# Fitting a helical minibinder to a bacterial peroxiredoxin

The chemical problem on this bacterial peroxiredoxin is that acidic and greasy side chains sit side by side. A binder has to cover leucines, valine and alanines without stranding the neighboring carboxylates, which are costly to pull out of water unless they find a polar partner.

The target sequence is: MDPIRSGRTAHLPLRQAGRTAHHPAASGCSLLKERNIMNSSKNVSIMCFHDELCQVFNALMTALSLLRNGARVTVFFGSRGVLAVHKDHVGNLSCMPDMPEQGAAVMKRMDELDLPLLEDMFVALVAEGATLLACPLNIPLFGMSAADLVDGVKVADPATYYRDVVIPADMNLTF

The starting binder, 64 residues in three helices, is: MEEEFLKAAEKLKKEYKINKKKGRLTRKSMRKEIRKVYEQFKDALPDLSEAEILKIILDIILML

Here is the predicted structure of the unmutated complex.
Amino acid sequence: MDPIRSGRTAHLPLRQAGRTAHHPAASGCSLLKERNIMNSSKNVSIMCFHDELCQVFNALMTALSLLRNGARVTVFFGSRGVLAVHKDHVGNLSCMPDMPEQGAAVMKRMDELDLPLLEDMFVALVAEGATLLACPLNIPLFGMSAADLVDGVKVADPATYYRDVVIPADMNLTF
Amino acid sequence: MEEEFLKAAEKLKKEYKINKKKGRLTRKSMRKEIRKVYEQFKDALPDLSEAEILKIILDIILML
Repeated sequence: MDPIRSGRTAHLPLRQAGRTAHHPAASGCSLLKERNIMNSSKNVSIMCFHDELCQVFNALMTALSLLRNGARVTVFFGSRGVLAVHKDHVGNLSCMPDMPEQGAAVMKRMDELDLPLLEDMFVALVAEGATLLACPLNIPLFGMSAADLVDGVKVADPATYYRDVVIPADMNLTF
Repeated sequence: MEEEFLKAAEKLKKEYKINKKKGRLTRKSMRKEIRKVYEQFKDALPDLSEAEILKIILDIILML
């Protein structure tokens, strides 16, 4: 891990070399890649309203990329998007259900190219400090409860989300 | 323990690449192996959350 000092781009995560494991103090901190630090943080809101694999994948990759460029990122799952944050569904979203042979080929290529799974992207988003929200109005619509949510996803009232996140955001994206 | 954790993750990366080329592993089947490394080292890494430990392993294996 060759972190860059002052004047280095804050946009690239840097990995620290393994530190001594003999002392518990700070030992965990040396395992984290050094994060990019941009100028003043931009606030980005991402609304994910679909449960189709390619759309959800793109929403999460956008969130990760923005985090790694120093943005503060909130992802809000509403409408059918709440199914993308269901523990039992996140690994089994349909890909291109209107073109199932092409969807199967895309999923095969995603594996061949070692693209991350949605579960893995959620792990990274939580670890890197994204705020992940699910709409409490849509959750029961699909027979879910808050207990079904992927770890790290919180319920947030939509009126609060729009007031506190969407309106003041520097950028709003919808998937 | 940090050094031993990183060595375990690098070993898993090497095994994954080999077995993936042979058609013996997929990204999904790899999650079980990642979980095993997490379980082996979680108590030795008390300053890190579960997500943080798993993310370090994923970064090593997939360059996420």

All structures and binding changes here come from computer prediction, and none has been measured at the bench. Each variant is built on, and compared with, the working design, meaning the best one so far.

## Helix 2 and the loop before it

The first variant changes arginine 27 to lysine and aspartate 59 to methionine. The binder's Arg27 lies against target Met110, Asp114 and Leu117, bridges to Asp111, and hydrogen-bonds with Asp111 and the Leu115 backbone. Asp59, on helix 3, has no lasting contact. The result is a much poorer predicted binder, with no reliable placement on the target. Lysine offers fewer hydrogen bonds than arginine, but the methionine could also be responsible.

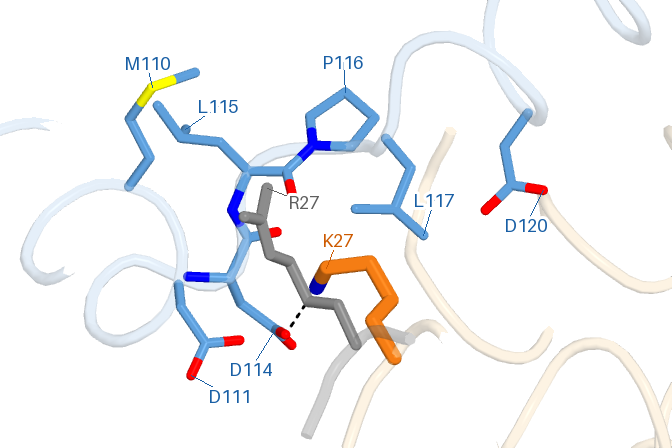
Arginine 27 to lysine near target Asp111, Asp114 and Leu117, with the old side chain gray, the new one orange and target residues blue. These views use one predicted model apiece and draw its polar contacts as dashes; only those that persist from model to model count as bonds in the text.

Next is threonine 26 to asparagine, at a loop position that only grazes target Asp111. Predicted affinity stays about level, and the mutation is not kept. Asparagine makes the same glancing contact, which suggests that either small polar residue will serve.

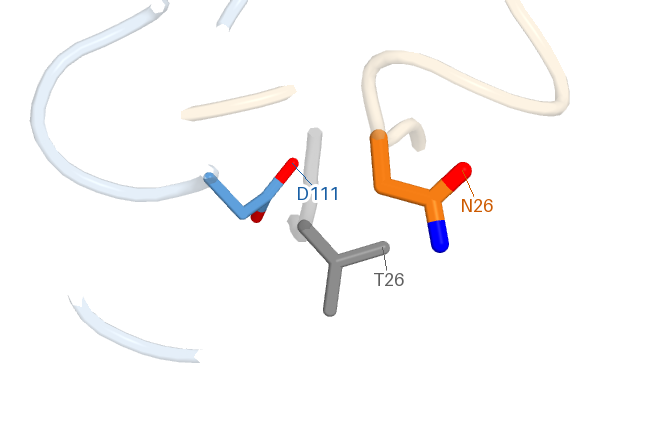
Threonine 26 to asparagine beside target Asp111.

Lysine 28 to arginine alters a helix 2 residue that rests on target Leu117 and hydrogen-bonds to the Gly91 backbone. This is predicted to strengthen binding, and it becomes the working design. Arg28 touches both of those residues and adds a salt bridge to target Glu119, probably thanks to its longer reach and broad charged tip. The binder also resettles, with Arg27 giving up its salt bridge to target Asp111 and pairing with Asp120.

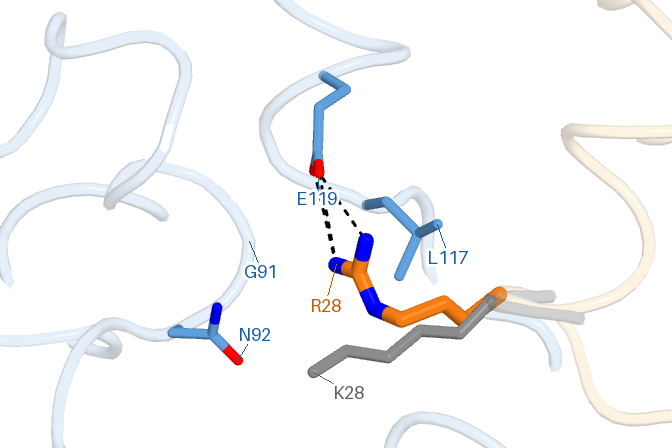
Lysine 28 to arginine among target Gly91, Leu117 and Glu119.

## Helix 3 and the acidic patch

Arginine 31 to glutamine comes with lysine 55 to arginine. The binder's Arg31 lies across target Leu117 and Glu119, while Lys55 covers Ala124 and Ala127 and pairs with Glu128, close to the like charge of Arg68. Predicted affinity falls. Gln31 retains only Leu117, and Arg55 keeps its salt bridge but fits less closely against Glu128. Removing a positive charge from an acidic neighborhood is a plausible cause, though either mutation may contribute.

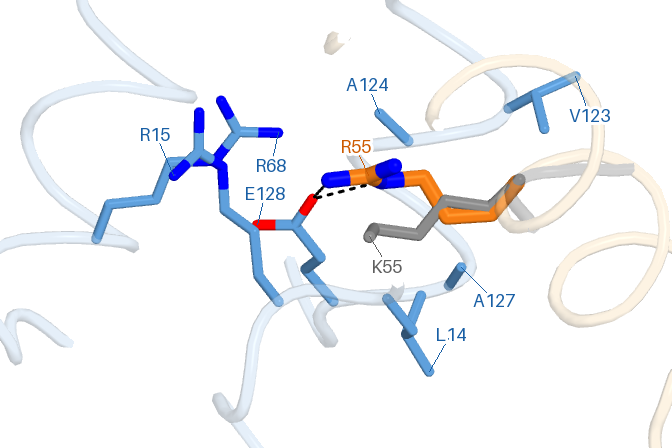
Lysine 55 to arginine near target Arg68, Ala124, Ala127 and Glu128, with the old binder overlaid on the new pose.

At the start of helix 3, the next variant takes glutamate 50 to proline and glutamate 52 to aspartate. Glu50 sits near another negative charge, target Asp151, and Glu52 touches target Ile4. The pair is expected to hurt. Pro50 has no persistent partner, and Asp52 just brushes target Ala127. Any relief from repulsion seems outweighed by the shorter side chain at 52 or by proline's constraint on the backbone.

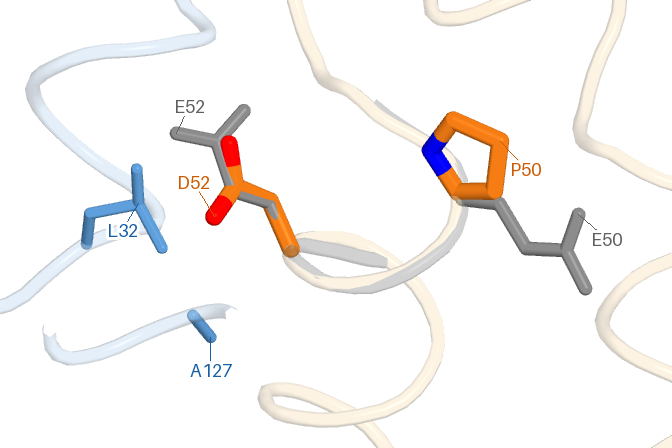
Glutamate 52 to aspartate and glutamate 50 to proline, with target Leu32 and Ala127 and the old binder overlaid on the new pose.

Now lysine 20 goes to arginine and leucine 58 to valine. From helix 1, Lys20 bonds to the backbone of target Asp111 and forms a salt bridge with Asp114. Leu58 rests on target Asp120 and Val123. Predicted affinity drops sharply. Arg20 bridges both Asp111 and Asp114, but Val58 no longer reaches Val123, and the binder's Ala51 and Leu54 lose target Val126 and Val123. New salt bridges apparently cannot make up for loosened hydrophobic packing, although neither mutation is isolated.

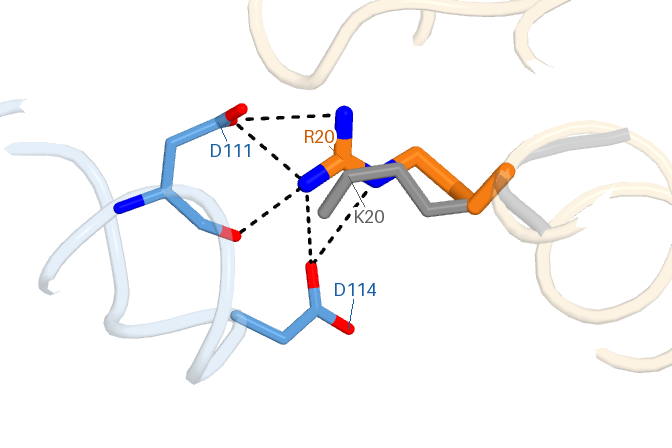
Lysine 20 to arginine at target Asp111 and Asp114, with the old binder overlaid on the new pose.

The same Lys20, with its links to target Asp111 and Asp114, is revisited in lysine 20 to tyrosine. It is joined by glutamate 50 to lysine, at the position near target Asp151. This is predicted to weaken binding greatly, and no trustworthy complex emerges. Tyrosine cannot form the salt bridge, which is a reasonable explanation, but the charge reversal at 50 remains a suspect too.

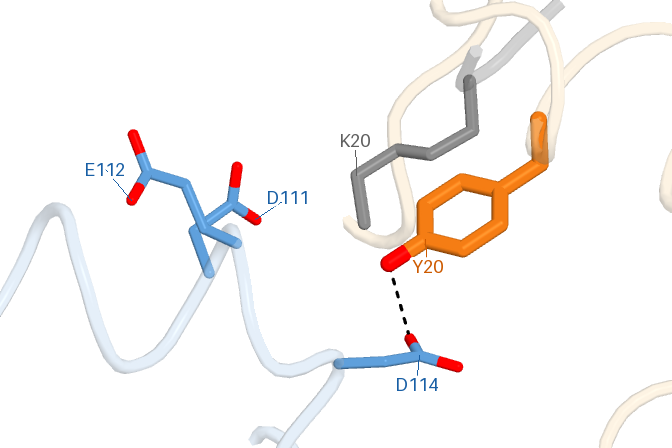
Lysine 20 to tyrosine near target Asp111, Glu112 and Asp114.

Arginine 31 to asparagine and glutamate 52 to threonine shorten two side chains, the first lying on target Leu117 and Glu119 and the second on Ile4. The variant is a poorer predicted binder. Asn31 hardly reaches Leu117, Thr52 only skims target Ala127, and the binder's Leu54 slips off Val123. Both replacements may simply be too short.

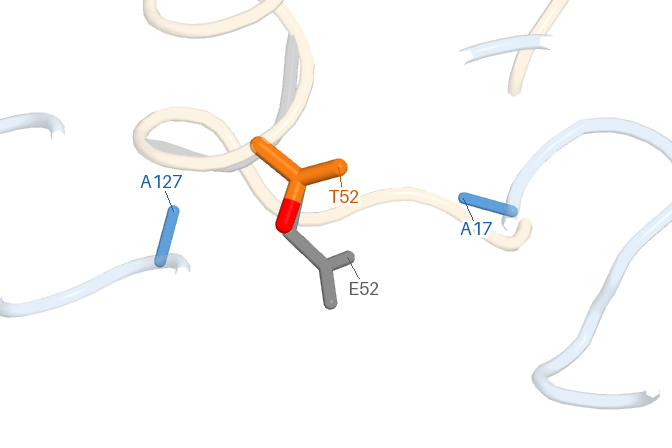
Glutamate 52 to threonine with target Ala17 and Ala127, and the old binder overlaid on the new pose.

## Around target Leu117

Here the mutations are arginine 27 to histidine and arginine 31 to isoleucine. Both arginines flank target Leu117. Arg27 also bonds to Asp111 and pairs with Asp120, while Arg31 meets Glu119. Predicted affinity falls steeply, and the binder's position becomes too uncertain to read contacts from. Histidine is mostly neutral and isoleucine is nonpolar, so helix 2 probably loses much of its attraction to these carboxylates.

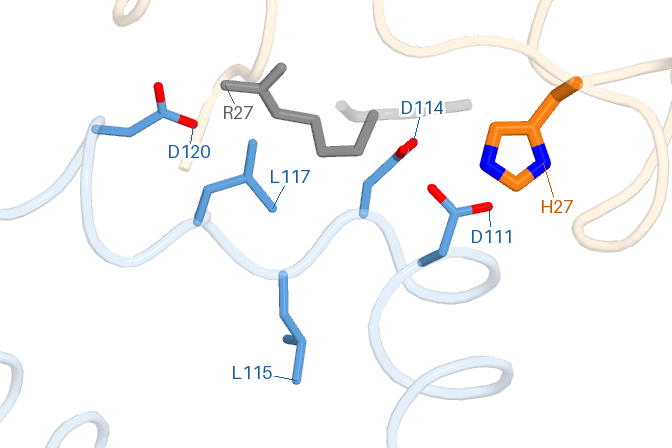
Arginine 27 to histidine near target Asp111, Leu117 and Asp120, with the variant overlaid on the earlier design's pose.

Lysine 14 to glutamate, at a helix 1 position with no regular target contact, is combined with arginine 27 to lysine, at the residue touching target Asp111, Leu117 and Asp120. Predicted binding is essentially unchanged, so the working design stands. Glu14 stays clear of the target, while Lys27 keeps Leu117 and finds a salt bridge and a backbone hydrogen bond at Asp114. Lysine can evidently serve here, so the first variant's large loss may reflect Met59 or the absence of Arg28.

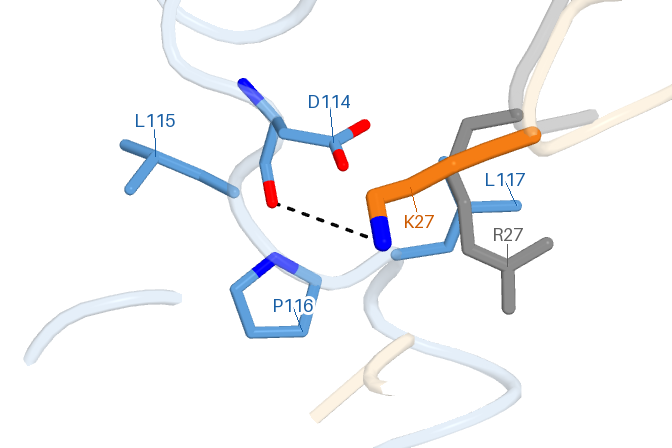
Arginine 27 to lysine beside target Asp114, Leu115 and Leu117, with the old binder overlaid on the new pose.

Arginine 28 to serine is paired with aspartate 47 to glycine. Arg28 contacts target Gly91, Leu117 and Glu119, whereas Asp47, in the loop before helix 3, holds on to nothing on the target. These changes are expected to hurt. Neither new residue makes a lasting contact. Losing the Glu119 salt bridge is the likeliest cause, though glycine may also loosen the loop.

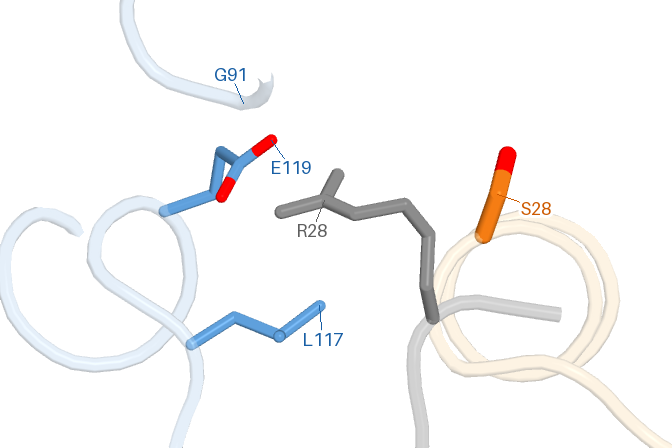
Arginine 28 to serine near target Gly91, Leu117 and Glu119.

Another variant takes arginine 31 to leucine and aspartate 47 to tyrosine, changing the residue over target Leu117 and Glu119 along with that same free loop position. Predicted affinity declines. The binder's new leucine still touches both target residues, Tyr47 finds no partner, and Tyr16 loses its close fit against target Asp114. Since the contacts at 31 survive, the missing charge may be what matters, although Tyr47 cannot be excluded.

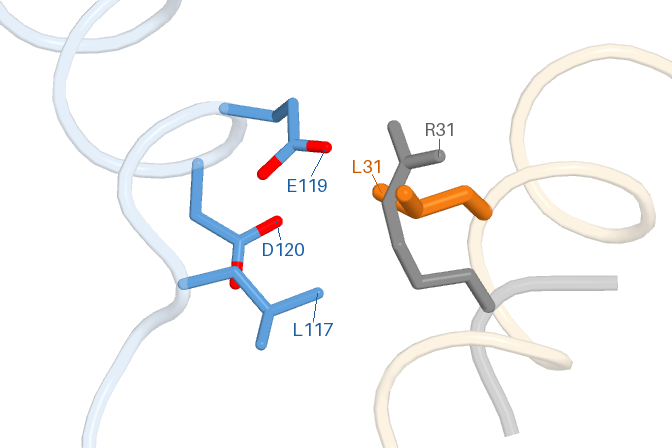
Arginine 31 to leucine against target Leu117, Glu119 and Asp120.

Arginine 27 to leucine and glutamate 52 to glutamine each remove a charge, from the residue meeting target Asp111, Leu117 and Asp120 and from the one touching Ile4. This is a far poorer predicted binder, with no dependable binding arrangement. Leucine might suit Leu117 but offers the aspartates nothing. Together with the histidine and lysine variants, this suggests that position 27 needs a cation.

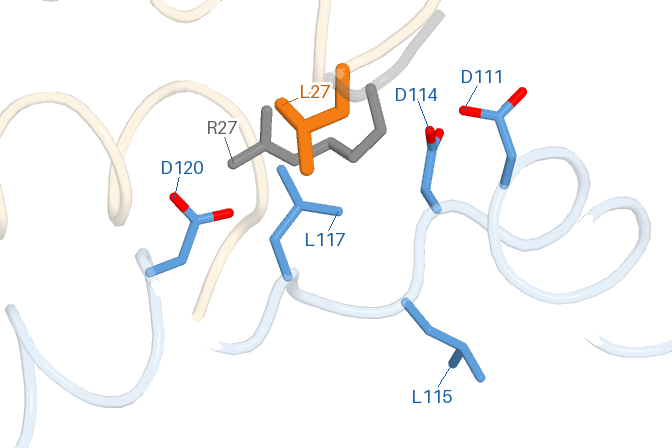
Arginine 27 to leucine near target Asp111, Leu117 and Asp120, with the variant overlaid on the earlier design's pose.

Then come arginine 28 to glutamate, at the partner of target Glu119, and leucine 54 to tyrosine, at a residue resting on target Val123. The combination is expected to hurt badly, and the model cannot settle on a complex. Glu28 would face a like charge and Tyr54 could crowd Val123, so either might explain it.

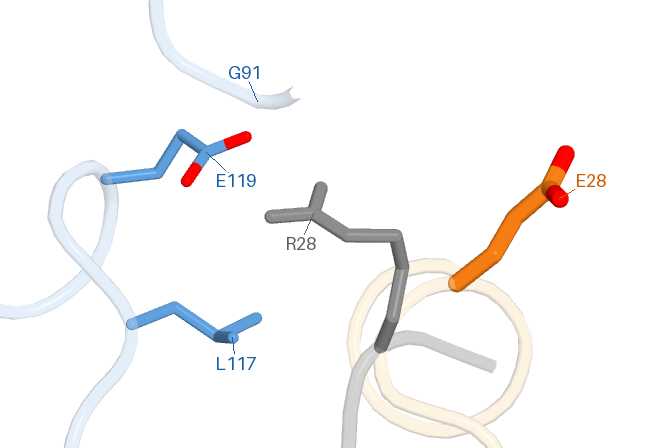
Arginine 28 to glutamate near target Gly91, Leu117 and Glu119, with the variant overlaid on the earlier design's pose.

## The rim of the interface

Serine 49 to threonine and aspartate 59 to serine involve a loop residue and a helix 3 residue, neither in steady contact with the target. Predicted affinity rises, and both mutations enter the working design. The binder moves, but neither new side chain engages the target, so the contacts do not explain the gain. Shedding a negative charge near an acidic surface is one possibility.

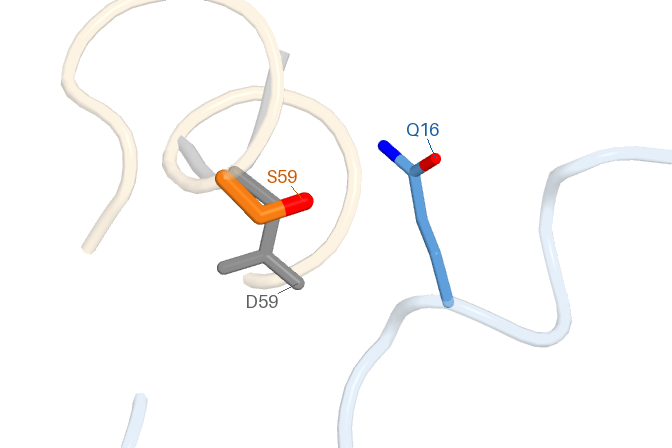
Aspartate 59 to serine, with target Gln16.

Asparagine 19 to glutamate, at a helix 1 position without a stable target contact, is combined with threonine 26 to asparagine, at the light contact with target Asp111. This is a better predicted binder, and both are carried forward. Glu19 has no target partner and Asn26 still only grazes Asp111, so the contacts again give no reason. Asn26 alone made no clear difference earlier, which hints at Glu19, but that was in a different background.

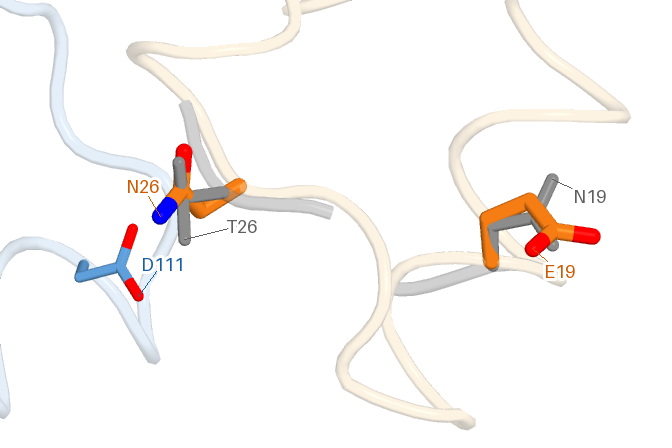
Threonine 26 to asparagine and asparagine 19 to glutamate, with target Asp111 and the old binder overlaid on the new pose.

Leucine 48 to glutamate changes a loop residue that nestles against target Leu31. It is predicted to weaken binding and is set aside. Glu48 loses that contact, most likely because a carboxylate prefers water to a leucine surface.

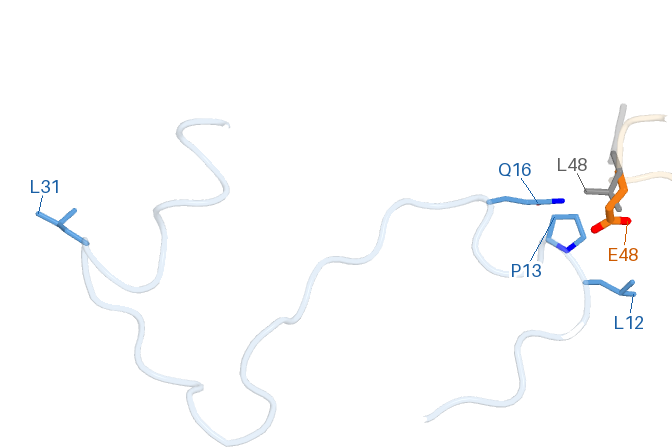
Leucine 48 to glutamate near target Leu12, Pro13, Gln16 and Leu31.

Lysine 20 to arginine also appears alongside alanine 51 to proline. Lys20 engages target Asp111 and Asp114, and Ala51 sits on target Val126 and Ala127. Predicted affinity falls. Arg20 again bridges both aspartates and Pro51 keeps alanine's contacts, while the binder's Arg27 leaves target Met110. Proline may perturb helix 3, or the bulkier arginine may displace the binder, since both variants carrying it lose ground.

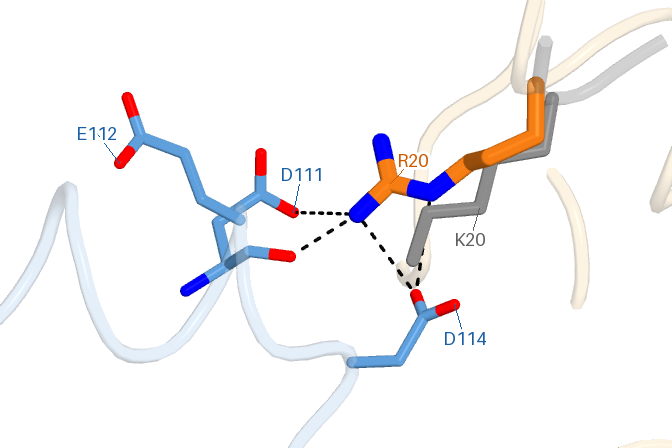
Lysine 20 to arginine among target Asp111, Glu112 and Asp114.

## The whole interface

The best design carries five mutations: asparagine 19 to glutamate, threonine 26 to asparagine, lysine 28 to arginine, serine 49 to threonine and aspartate 59 to serine. It is a far better predicted binder than the start, with a confidently modelled interface.

Its sequence is: MEEEFLKAAEKLKKEYKIEKKKGRLNRRSMRKEIRKVYEQFKDALPDLTEAEILKIILSIILML

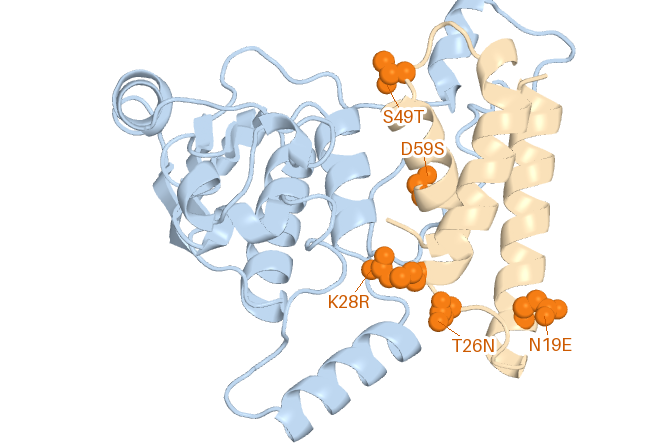
The final complex, with the target pale blue, the binder pale orange and the side chains that differ from the start as orange spheres.

The predictions favor long, positive side chains facing the target's acidic stretch. Binder Lys20 pairs with Asp114, supported by a hydrogen bond from Tyr16. Arg27, Arg28 and Arg31 surround target Leu117 while pairing with Asp111, Glu119 and Asp120, respectively. Arginine is preferred over lysine at 28, the one gain traced to a single mutation, whereas lysine can suffice at 27.

They also favor close nonpolar contact beside those charges. Binder Ala51, Leu54 and Leu58 cover target Val123, Val126 and Ala127, with Lys55 reaching Glu128. The binder's Leu64 sits against target Pro116, Met121 and Ala124, and its Phe5, Leu6, Leu48 and Ile56 gather around target Leu31.

The predictions argue against neutral residues at binder positions 20, 27, 28 and 31, and against an acid at 28 or 48. Resizing Leu54 or Leu58, shortening Glu52 and placing proline early in helix 3 also look risky. Apart from position 48, these warnings rest on paired mutations, so treat them as tendencies.